# Nanobody designs against a DUF2247 family protein

The target was a DUF2247 family protein from Pseudomonas citronellolis, and the sequence used may be one domain of it. The site was a largely helical patch with a short loop running through it.

Target sequence: MVLDGGFCFSEAPWLGWGDIAYGLEHGFLSPVGVVEYAVEGLSAESPVEEYELACMTGDDASDVRECVGRLAASSAQDIEEAKKSWIFLIFLWVFNNKNKYRDPLGVLRSCMRILIIQSLLLL

Starting nanobody (VHH): QVQLQESGGGSVQPGGSLTLSCAASGYTEDIKFMGWFRQAPGKENEGVAAIIVKNGVPTYADSVKGRFTISRDNAKDTVYLRMNSLKPEDTAIYYCASSKGYHFKPETYDYWGQGTQVTVSS

In silico complex, binder last:
């Protein structure tokens, strides 16, 4: 399941680049969605990497992943907090878009299994 | 080689409006950003607004956000800065600039216009 980058920016303003990298890695954001997120957050104080990212397209998928990796590496990351943020976003997305899914609860269950199973395996 | 030509500067009263334009000519294919910078007397050159050429995404300095609008003519290499609700502190020489890089910093811009004076006074 893939969320819109603009949705993620507007509903979860606390996200860091580590959280975005997590969502990209697990398929909750596409490269296009990451670019959309970067565009929404762009400001005069943004570093070069964020401007580079905002100029990319979906055709630049490997470059997007590399750029997000550099951005994520410059900040502390907490995988458990990233999971909480994506659980929130996935739930809110499915709730707001339930008419687009044949089985919205089934979609939620599938996403939660991925997130929960990975946590149990790390124990 | 890129040449930039500014127009639209002038004098207005506080609360007034002006629109600056910047026409780019020459080899413009490598340009990724076009933007407006300003320098008031005794102050450093500062970024005002910039636009990503490829997708039209704007960026603004906090001091002008909500009052200024940068836009680009899709059919031309021309960028506009619409300035509303002008204040005395907006008085400066305004420069159009273009960059092959991805920055909102004046030192990273490759080509510069000659500047146009904007004066806001009663």
């Amino acid at each position: 399941m893939v969320l819109d980058g603009g949705f993620c920016f507007s509903e979860a303003p606390w996200l860091g680049w580590g959280d975005i990298a997590y969502g990209l890695e697990h398929g909750f954001l596409s490269p296009v969605g990451v670019v959309e997120y970067a565009v929404e957050g762009l400001s005069a104080e943004s570093p070069v990497e964020e401007y580079e990212l905002a100029c990319m397209t979906g055709d630049d998928a490997s470059d997007v992943r590399e750029c997000v990796g550099r951005l994520a590496a410059s900040s502390a990351q907490d995988i458990e907090e990233a999971k909480k943020s994506w659980i929130f976003l996935i739930f809110l997305w499915v709730f707001n878009n339930k008419n687009k899914y044949r089985d919205p609860l089934g979609v939620l269950r599938s996403c939660m299994r991925i997130l929960i199973i990975q946590s149990l395996l790390l124990l | 080689q890129v040449q930039l030509q500014e127009s639209g500067g002038g004098s207005v009263q506080p609360g007034g409006s002006l629109t600056l334009s910047c026409a780019a000519s020459g080899y413009t294919e490598d340009i990724k950003f076009m933007g407006w910078f300003r320098q008031a007397p005794g102050k450093e050159n500062e970024g005002v607004a910039a636009i990503i050429v490829k997708n039209g995404v704007p960026t603004y300095a906090d001091s002008v956000k909500g009052r200024f609008t940068i836009s680009r003519d899709n059919a031309k290499d021309t960028v506009y800065l619409r300035m509303n609700s002008l204040k005395p502190e907006d008085t400066a020489i305004y420069y159009c600039a273009s960059s092959k890089g991805y920055h909102f910093k004046p030192e990273t811009y490759d080509y510069w216009g000659q500047g146009t004076q904007v004066t806001v006074s009663s």

Residues are numbered sequentially along each chain, with no antibody numbering scheme. The target's site comprised Val39, Glu40, Val48, Tyr51, Glu52, Ala54 and Cys55 in helices, and Leu42 through Glu45 in the loop. All structures and binding effects below, however plausible, were computed rather than measured.

In the starting model, the binder's CDR1 residue Phe33 lay against target Tyr51 and Cys55. From CDR2, Ile52 met target Ala54 and Cys55, Asn55 hydrogen-bonded to the backbone of Ala54, Val57 touched Val39, and Thr59 touched Ser43. From CDR3, Tyr102 covered target Tyr51, Glu52 and Cys55, His103 met Val48, and Phe104 rested on Ala44 and Tyr51.

All substitutions were in the binder. Each design was made from, and compared with, the best sequence so far, called the parent sequence.

Design 1. P58A was predicted to weaken binding. Binder Pro58 in CDR2 had no stable contact with the target, and the variant could not be placed reliably, so contacts did not explain the result. Proline restricts the backbone, and it may have helped position its neighbors Val57 and Thr59.

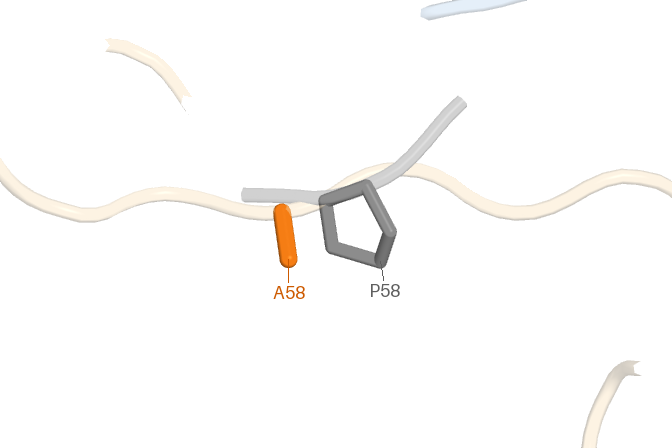
P58A, with no target residue near enough to draw; close-ups show the old side chain in gray, the new one in orange and any target residues in blue. In every panel, a dashed line is a polar contact in that particular model; only those that persist from model to model count as bonds in the text.

Design 2. N55M+Y102R was disfavored by the calculation. Binder Asn55 had hydrogen-bonded to the backbone of target Ala54, which a methionine side chain is poorly equipped to do. Arginine put a charge where Tyr102 had covered target Tyr51, Glu52 and Cys55. It could in principle pair with Glu52, but no dependable binding mode emerged, and either change could have been responsible.

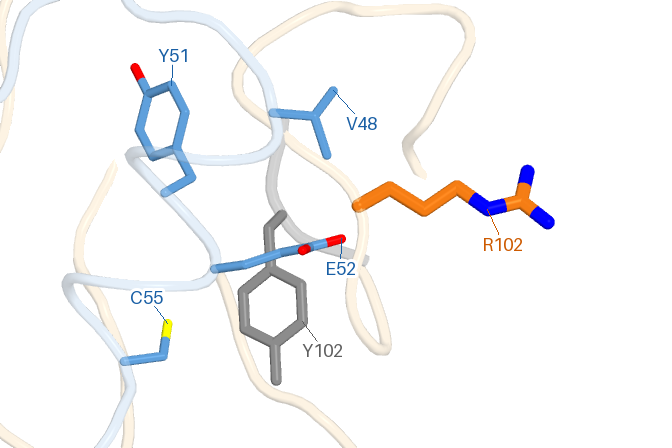
Y102R overlaid on the parent's pose, with target Val48, Tyr51, Glu52 and Cys55.

Design 3. With I52F, predicted affinity decreased. Binder Ile52 in CDR2 had fitted against the small target residues Ala54 and Cys55. The variant's position was uncertain, but since phenylalanine is also nonpolar, the likely problem was the size or shape of its ring.

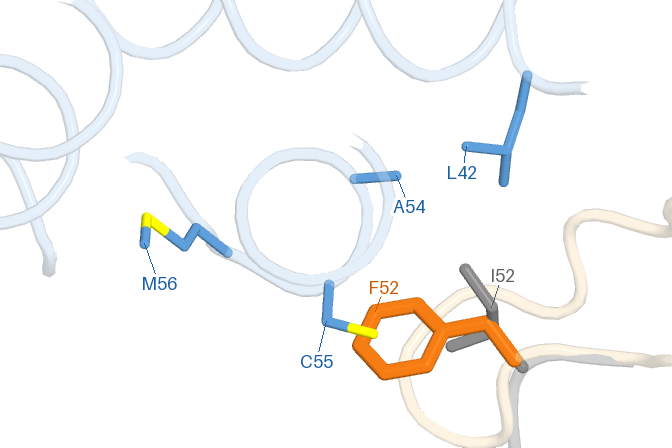
I52F overlaid on the parent's pose, with target Leu42, Ala54, Cys55 and Met56.

Design 4. E29D left predicted binding about the same. Binder Glu29 in CDR1 made no lasting target contact, and the variant had no reliable docked position. Shortening an acidic side chain outside the interface would be expected to matter little. The parent sequence was retained.

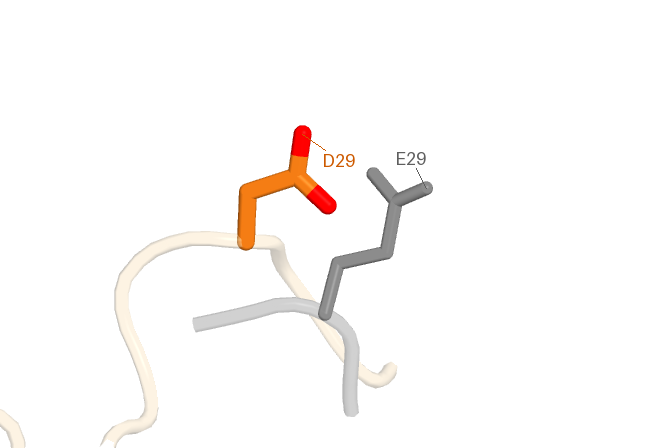
E29D, with no target residue near enough to draw.

Design 5. I52Y+Y102P was predicted to bind more weakly. Tyrosine again placed a ring where binder Ile52 had met target Ala54 and Cys55. Proline removed the broad contact of Tyr102 with target Tyr51, Glu52 and Cys55, and may also have bent CDR3. The new contacts were unresolved, and the two effects could not be separated.

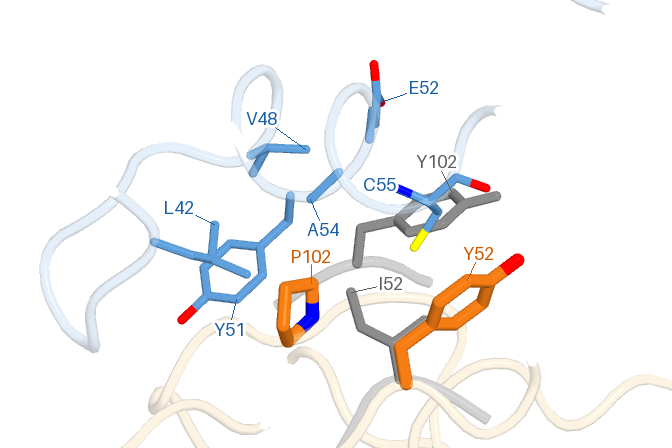
I52Y+Y102P overlaid on the parent's pose, with target Leu42, Val48, Tyr51, Glu52, Ala54 and Cys55.

Design 6. The calculation disfavored F104L. Binder Phe104 in CDR3 had lain against target Ala44 and Tyr51, while the leucine variant found no well-defined placement. Leucine preserves nonpolar character, which suggested that the broad, flat ring itself mattered.

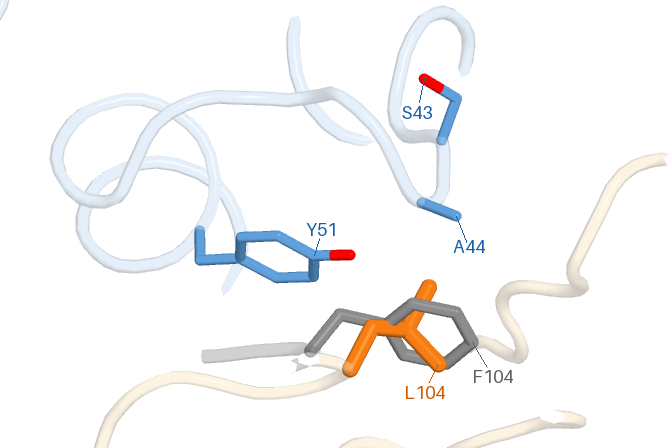
F104L overlaid on the parent's pose, with target Ser43, Ala44 and Tyr51.

Design 7. Predicted affinity decreased with I52L+F104R, and the complex could not be modelled with confidence. Leucine moved the branch point of the side chain that had met target Ala54 and Cys55. Arginine replaced the ring against target Ala44 and Tyr51 with a flexible, charged group. Losing that ring could have been enough, so Leu52 could not be judged separately.

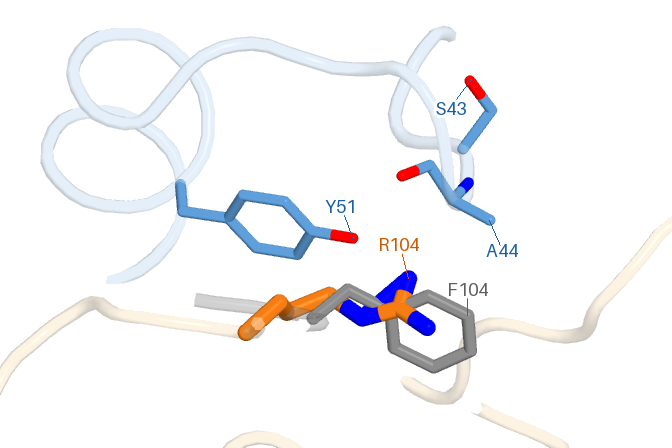
F104R overlaid on the parent's pose, with target Ser43, Ala44 and Tyr51.

Design 8. F33L+Y102L was predicted to strengthen binding. Binder Leu33 kept the contact with target Tyr51 but no longer reached Cys55, while Leu102 covered Tyr51, Glu52 and Cys55 as the tyrosine had. Elsewhere, binder Thr59 gained a hydrogen bond to the backbone of target Ser43, and Ile52 lost contact with Ala54. Smaller nonpolar side chains may have let the binder settle better around target Tyr51, though neither was tested alone. This became the parent sequence.

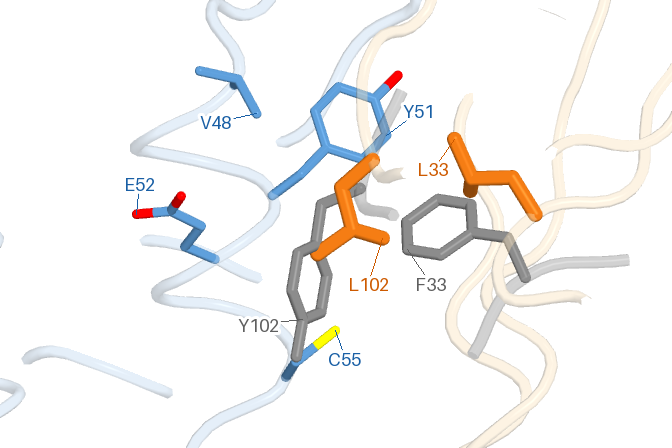
F33L+Y102L, with target Val48, Tyr51, Glu52 and Cys55.

Design 9. T59W+L102M was predicted to bind far more weakly. In the parent, binder Thr59 hydrogen-bonded to the target backbone at Leu42, Ser43 and Ala44 and nestled against Leu42, Ser43 and Tyr51. Tryptophan may have been too large for that space. Methionine also offered a more flexible chain than Leu102 to target Tyr51, Glu52 and Cys55. With no trustworthy pose, the cause remained open.

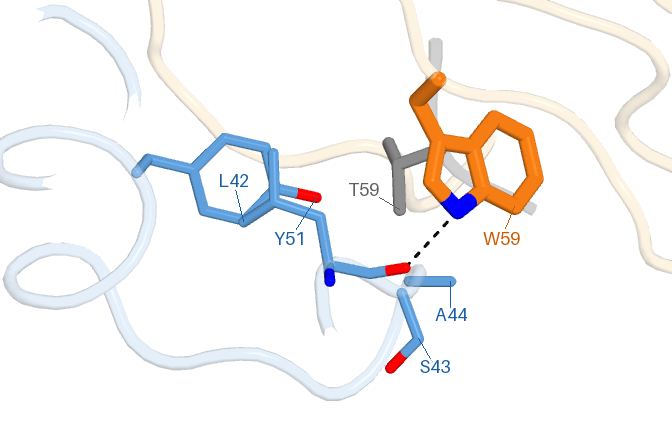
T59W, with target Leu42, Ser43, Ala44 and Tyr51.

Design 10. L33H+N55I was strongly disfavored by the calculation. Histidine put a polar ring where binder Leu33 had touched target Tyr51, and isoleucine lacked the amide with which Asn55 could bond to the backbone of target Ala54. Both were plausible liabilities, but the variant's contacts could not be established.

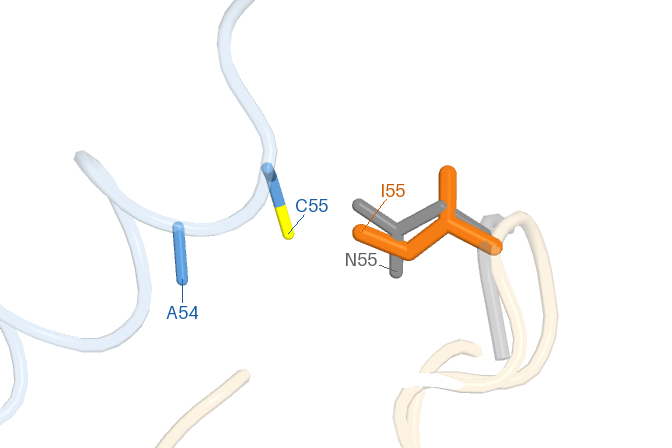
N55I overlaid on the parent's pose, with target Ala54 and Cys55.

Design 11. L33K caused a large decrease in predicted affinity. Binder Leu33 had given target Tyr51 a nonpolar partner, and the lysine variant did not dock convincingly. Burying a charge there was probably costly, consistent with the poor showing of the design containing His33.

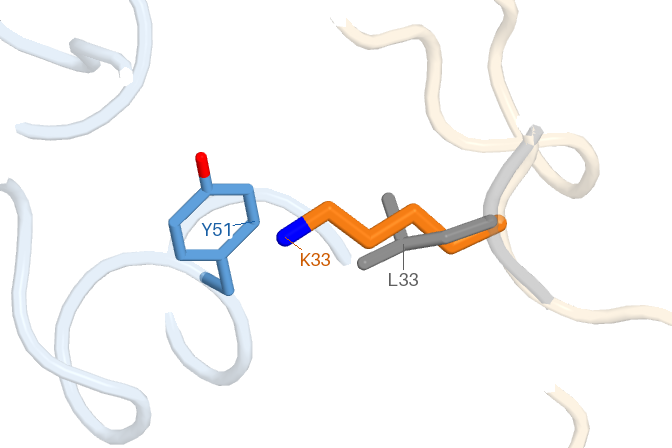
L33K overlaid on the parent's pose, with target Tyr51.

Design 12. F104I was predicted to weaken binding greatly. Binder Phe104 had rested on target Ala44 in this parent, and no reliable arrangement was found with isoleucine. As with leucine, a branched aliphatic side chain apparently could not stand in for the ring.

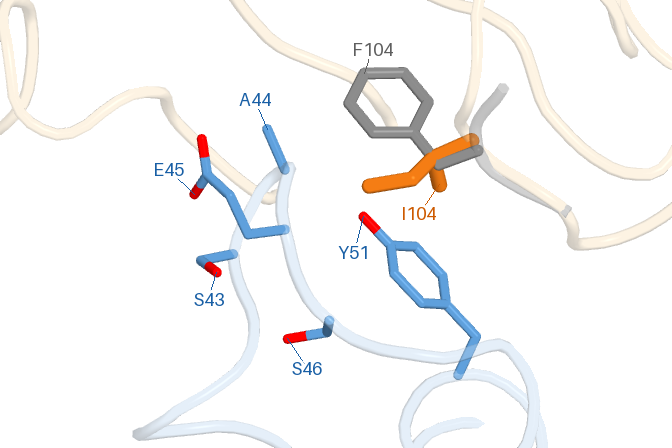
F104I, with target Ser43, Ala44, Glu45, Ser46 and Tyr51.

Design 13. Predicted affinity decreased sharply with N55Y. The variant's pose was uncertain, but tyrosine carries its hydroxyl much farther out than the amide of binder Asn55, so it probably could not keep the bond to the backbone of target Ala54. This isolated change suggested a need for a short polar side chain, which also fitted the designs containing Met55 and Ile55.

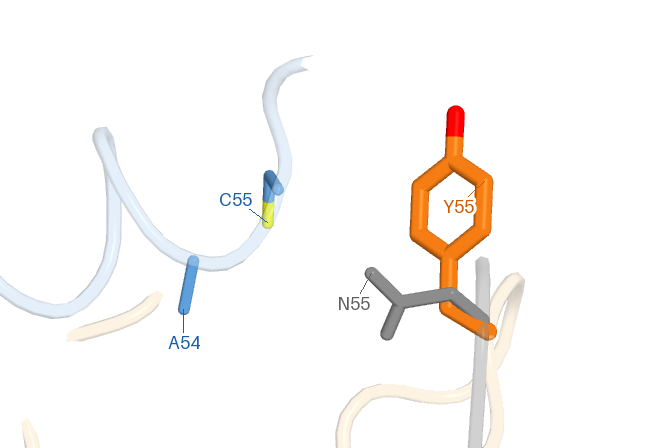
N55Y overlaid on the parent's pose, with target Ala54 and Cys55.

Design 14. L33N+L102Y was predicted to bind much more weakly, and its placement was unreliable. Asparagine offered target Tyr51 a polar group in place of binder Leu33, while position 102, facing target Tyr51, Glu52 and Cys55, reverted to its starting tyrosine. The result fitted a nonpolar preference at position 33, although the reversion may have contributed.

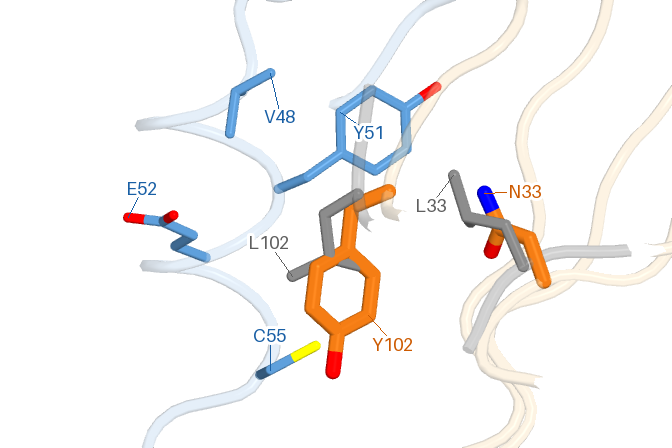
L33N+L102Y, with target Val48, Tyr51, Glu52 and Cys55.

Design 15. H103D was favored by the calculation. Binder His103 in CDR3 had lain against target Val48, which the shorter aspartate only grazed. No new interaction appeared, so the contacts did not account for the gain. The substitution was carried into the parent sequence.

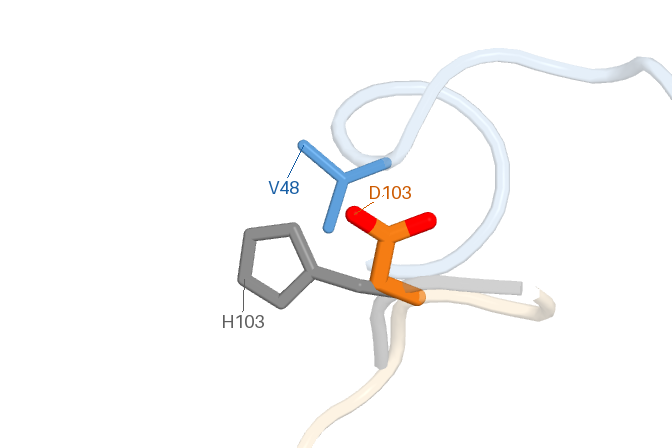
H103D, with target Val48.

Design 16. P58A, made on the updated parent, was predicted to weaken binding. Binder Pro58 had only brushed target Leu42, and alanine made no stable contact. Nearby, the hydrogen bond between the backbones of binder Tyr60 and target Ala44 was lost. This supported the inference that proline held this stretch in a useful shape.

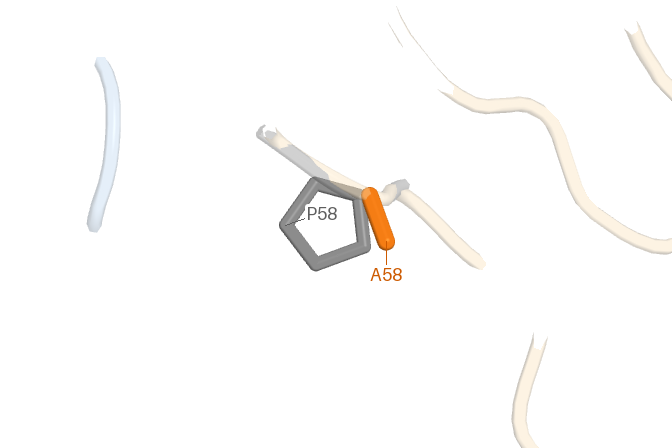
P58A, with no target residue near enough to draw.

Design 17. T59G+Y109F brought a large increase in predicted affinity. Binder Thr59 had touched target Leu42, Ser43 and Tyr51 and hydrogen-bonded to the backbone of Ser43 and Ala44, whereas glycine made only faint contact with these residues. Binder Ala50 and Ile52, however, both gained contact with target Tyr51. Removing the side chain may have let CDR2 close in on that ring, which would also fit the poor result of the design containing Trp59. Position 109 in CDR3 had no stable target contact before or after, but an indirect contribution could not be excluded. Both substitutions entered the parent sequence.

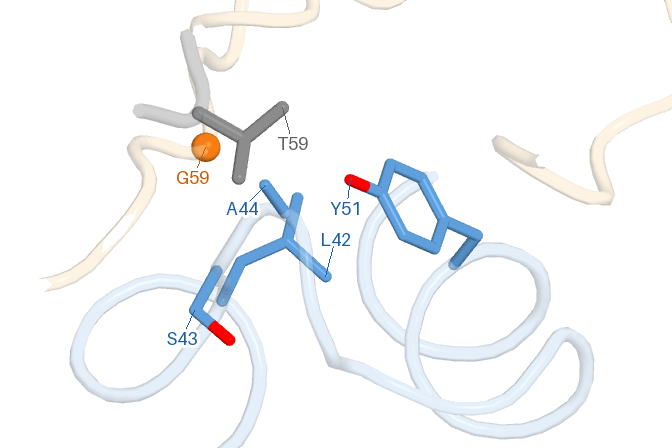
T59G, with target Leu42, Ser43, Ala44 and Tyr51.

Design 18. L102Q+F104K was predicted to weaken binding severely. Binder Leu102 had covered target Tyr51, Glu52 and Cys55, and Phe104 had met Ala44 and Tyr51. The variant yielded no credible pose. Polar and charged replacements probably stripped nonpolar cover from target Tyr51, though their separate shares were unknown.

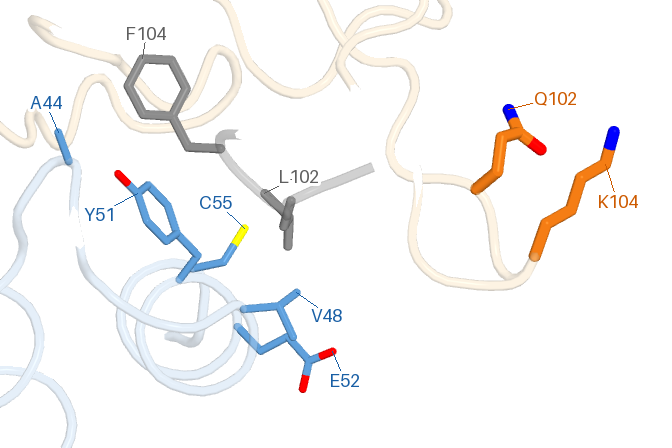
L102Q+F104K overlaid on the parent's pose, with target Ala44, Val48, Tyr51, Glu52 and Cys55.

The best sequence overall was design 17, which carried F33L+T59G+Y102L+H103D+Y109F. It was predicted to bind far more tightly than the starting nanobody, and its interface was modelled with confidence.

Final sequence: QVQLQESGGGSVQPGGSLTLSCAASGYTEDIKLMGWFRQAPGKENEGVAAIIVKNGVPGYADSVKGRFTISRDNAKDTVYLRMNSLKPEDTAIYYCASSKGLDFKPETFDYWGQGTQVTVSS

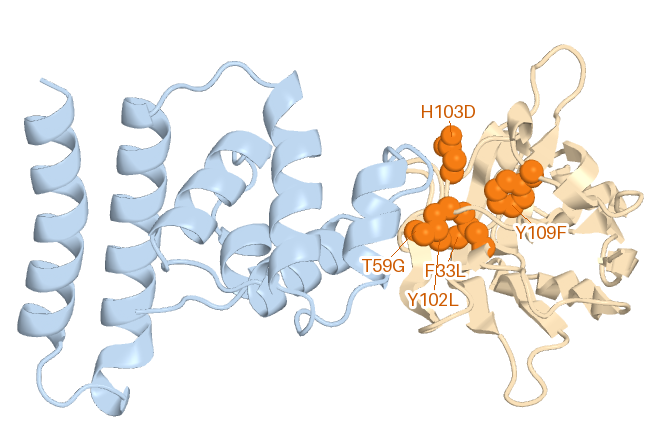
The whole final complex, with the target in pale blue, the binder in pale orange and the side chains that differ from the start as orange spheres.

The predictions favored a nonpolar enclosure around target Tyr51, formed by binder Leu33, Ala50, Ile52, Leu102 and Phe104. Position 104, which also met target Ala44, did best with its aromatic ring, while position 52, against target Ala54 and Cys55, did best with isoleucine. Leucines at 33 and 102 were favored as a pair. Glycine at 59, introduced together with Phe109, appeared to leave room for close packing.

Around that core, the favored design made hydrogen bonds to the target backbone, from binder Asn55 to Ala54, Lys54 to Cys55, and the backbone of framework Tyr60 to Ala44, the last apparently supported by Pro58. Binder Val57 met target Val39, and Asp103, preferred over histidine for unclear reasons, lay against Val48 in the final model. Binder Asp62 sat near the like-charged target Glu45, a possible repulsion that went untested.

The calculations argued against polar or charged residues at binder position 33, rings at 52, and replacing Asn55, Pro58 or Phe104. Bulk at 59 and polar residues at 102 also looked unfavorable, though these were seen only alongside other substitutions.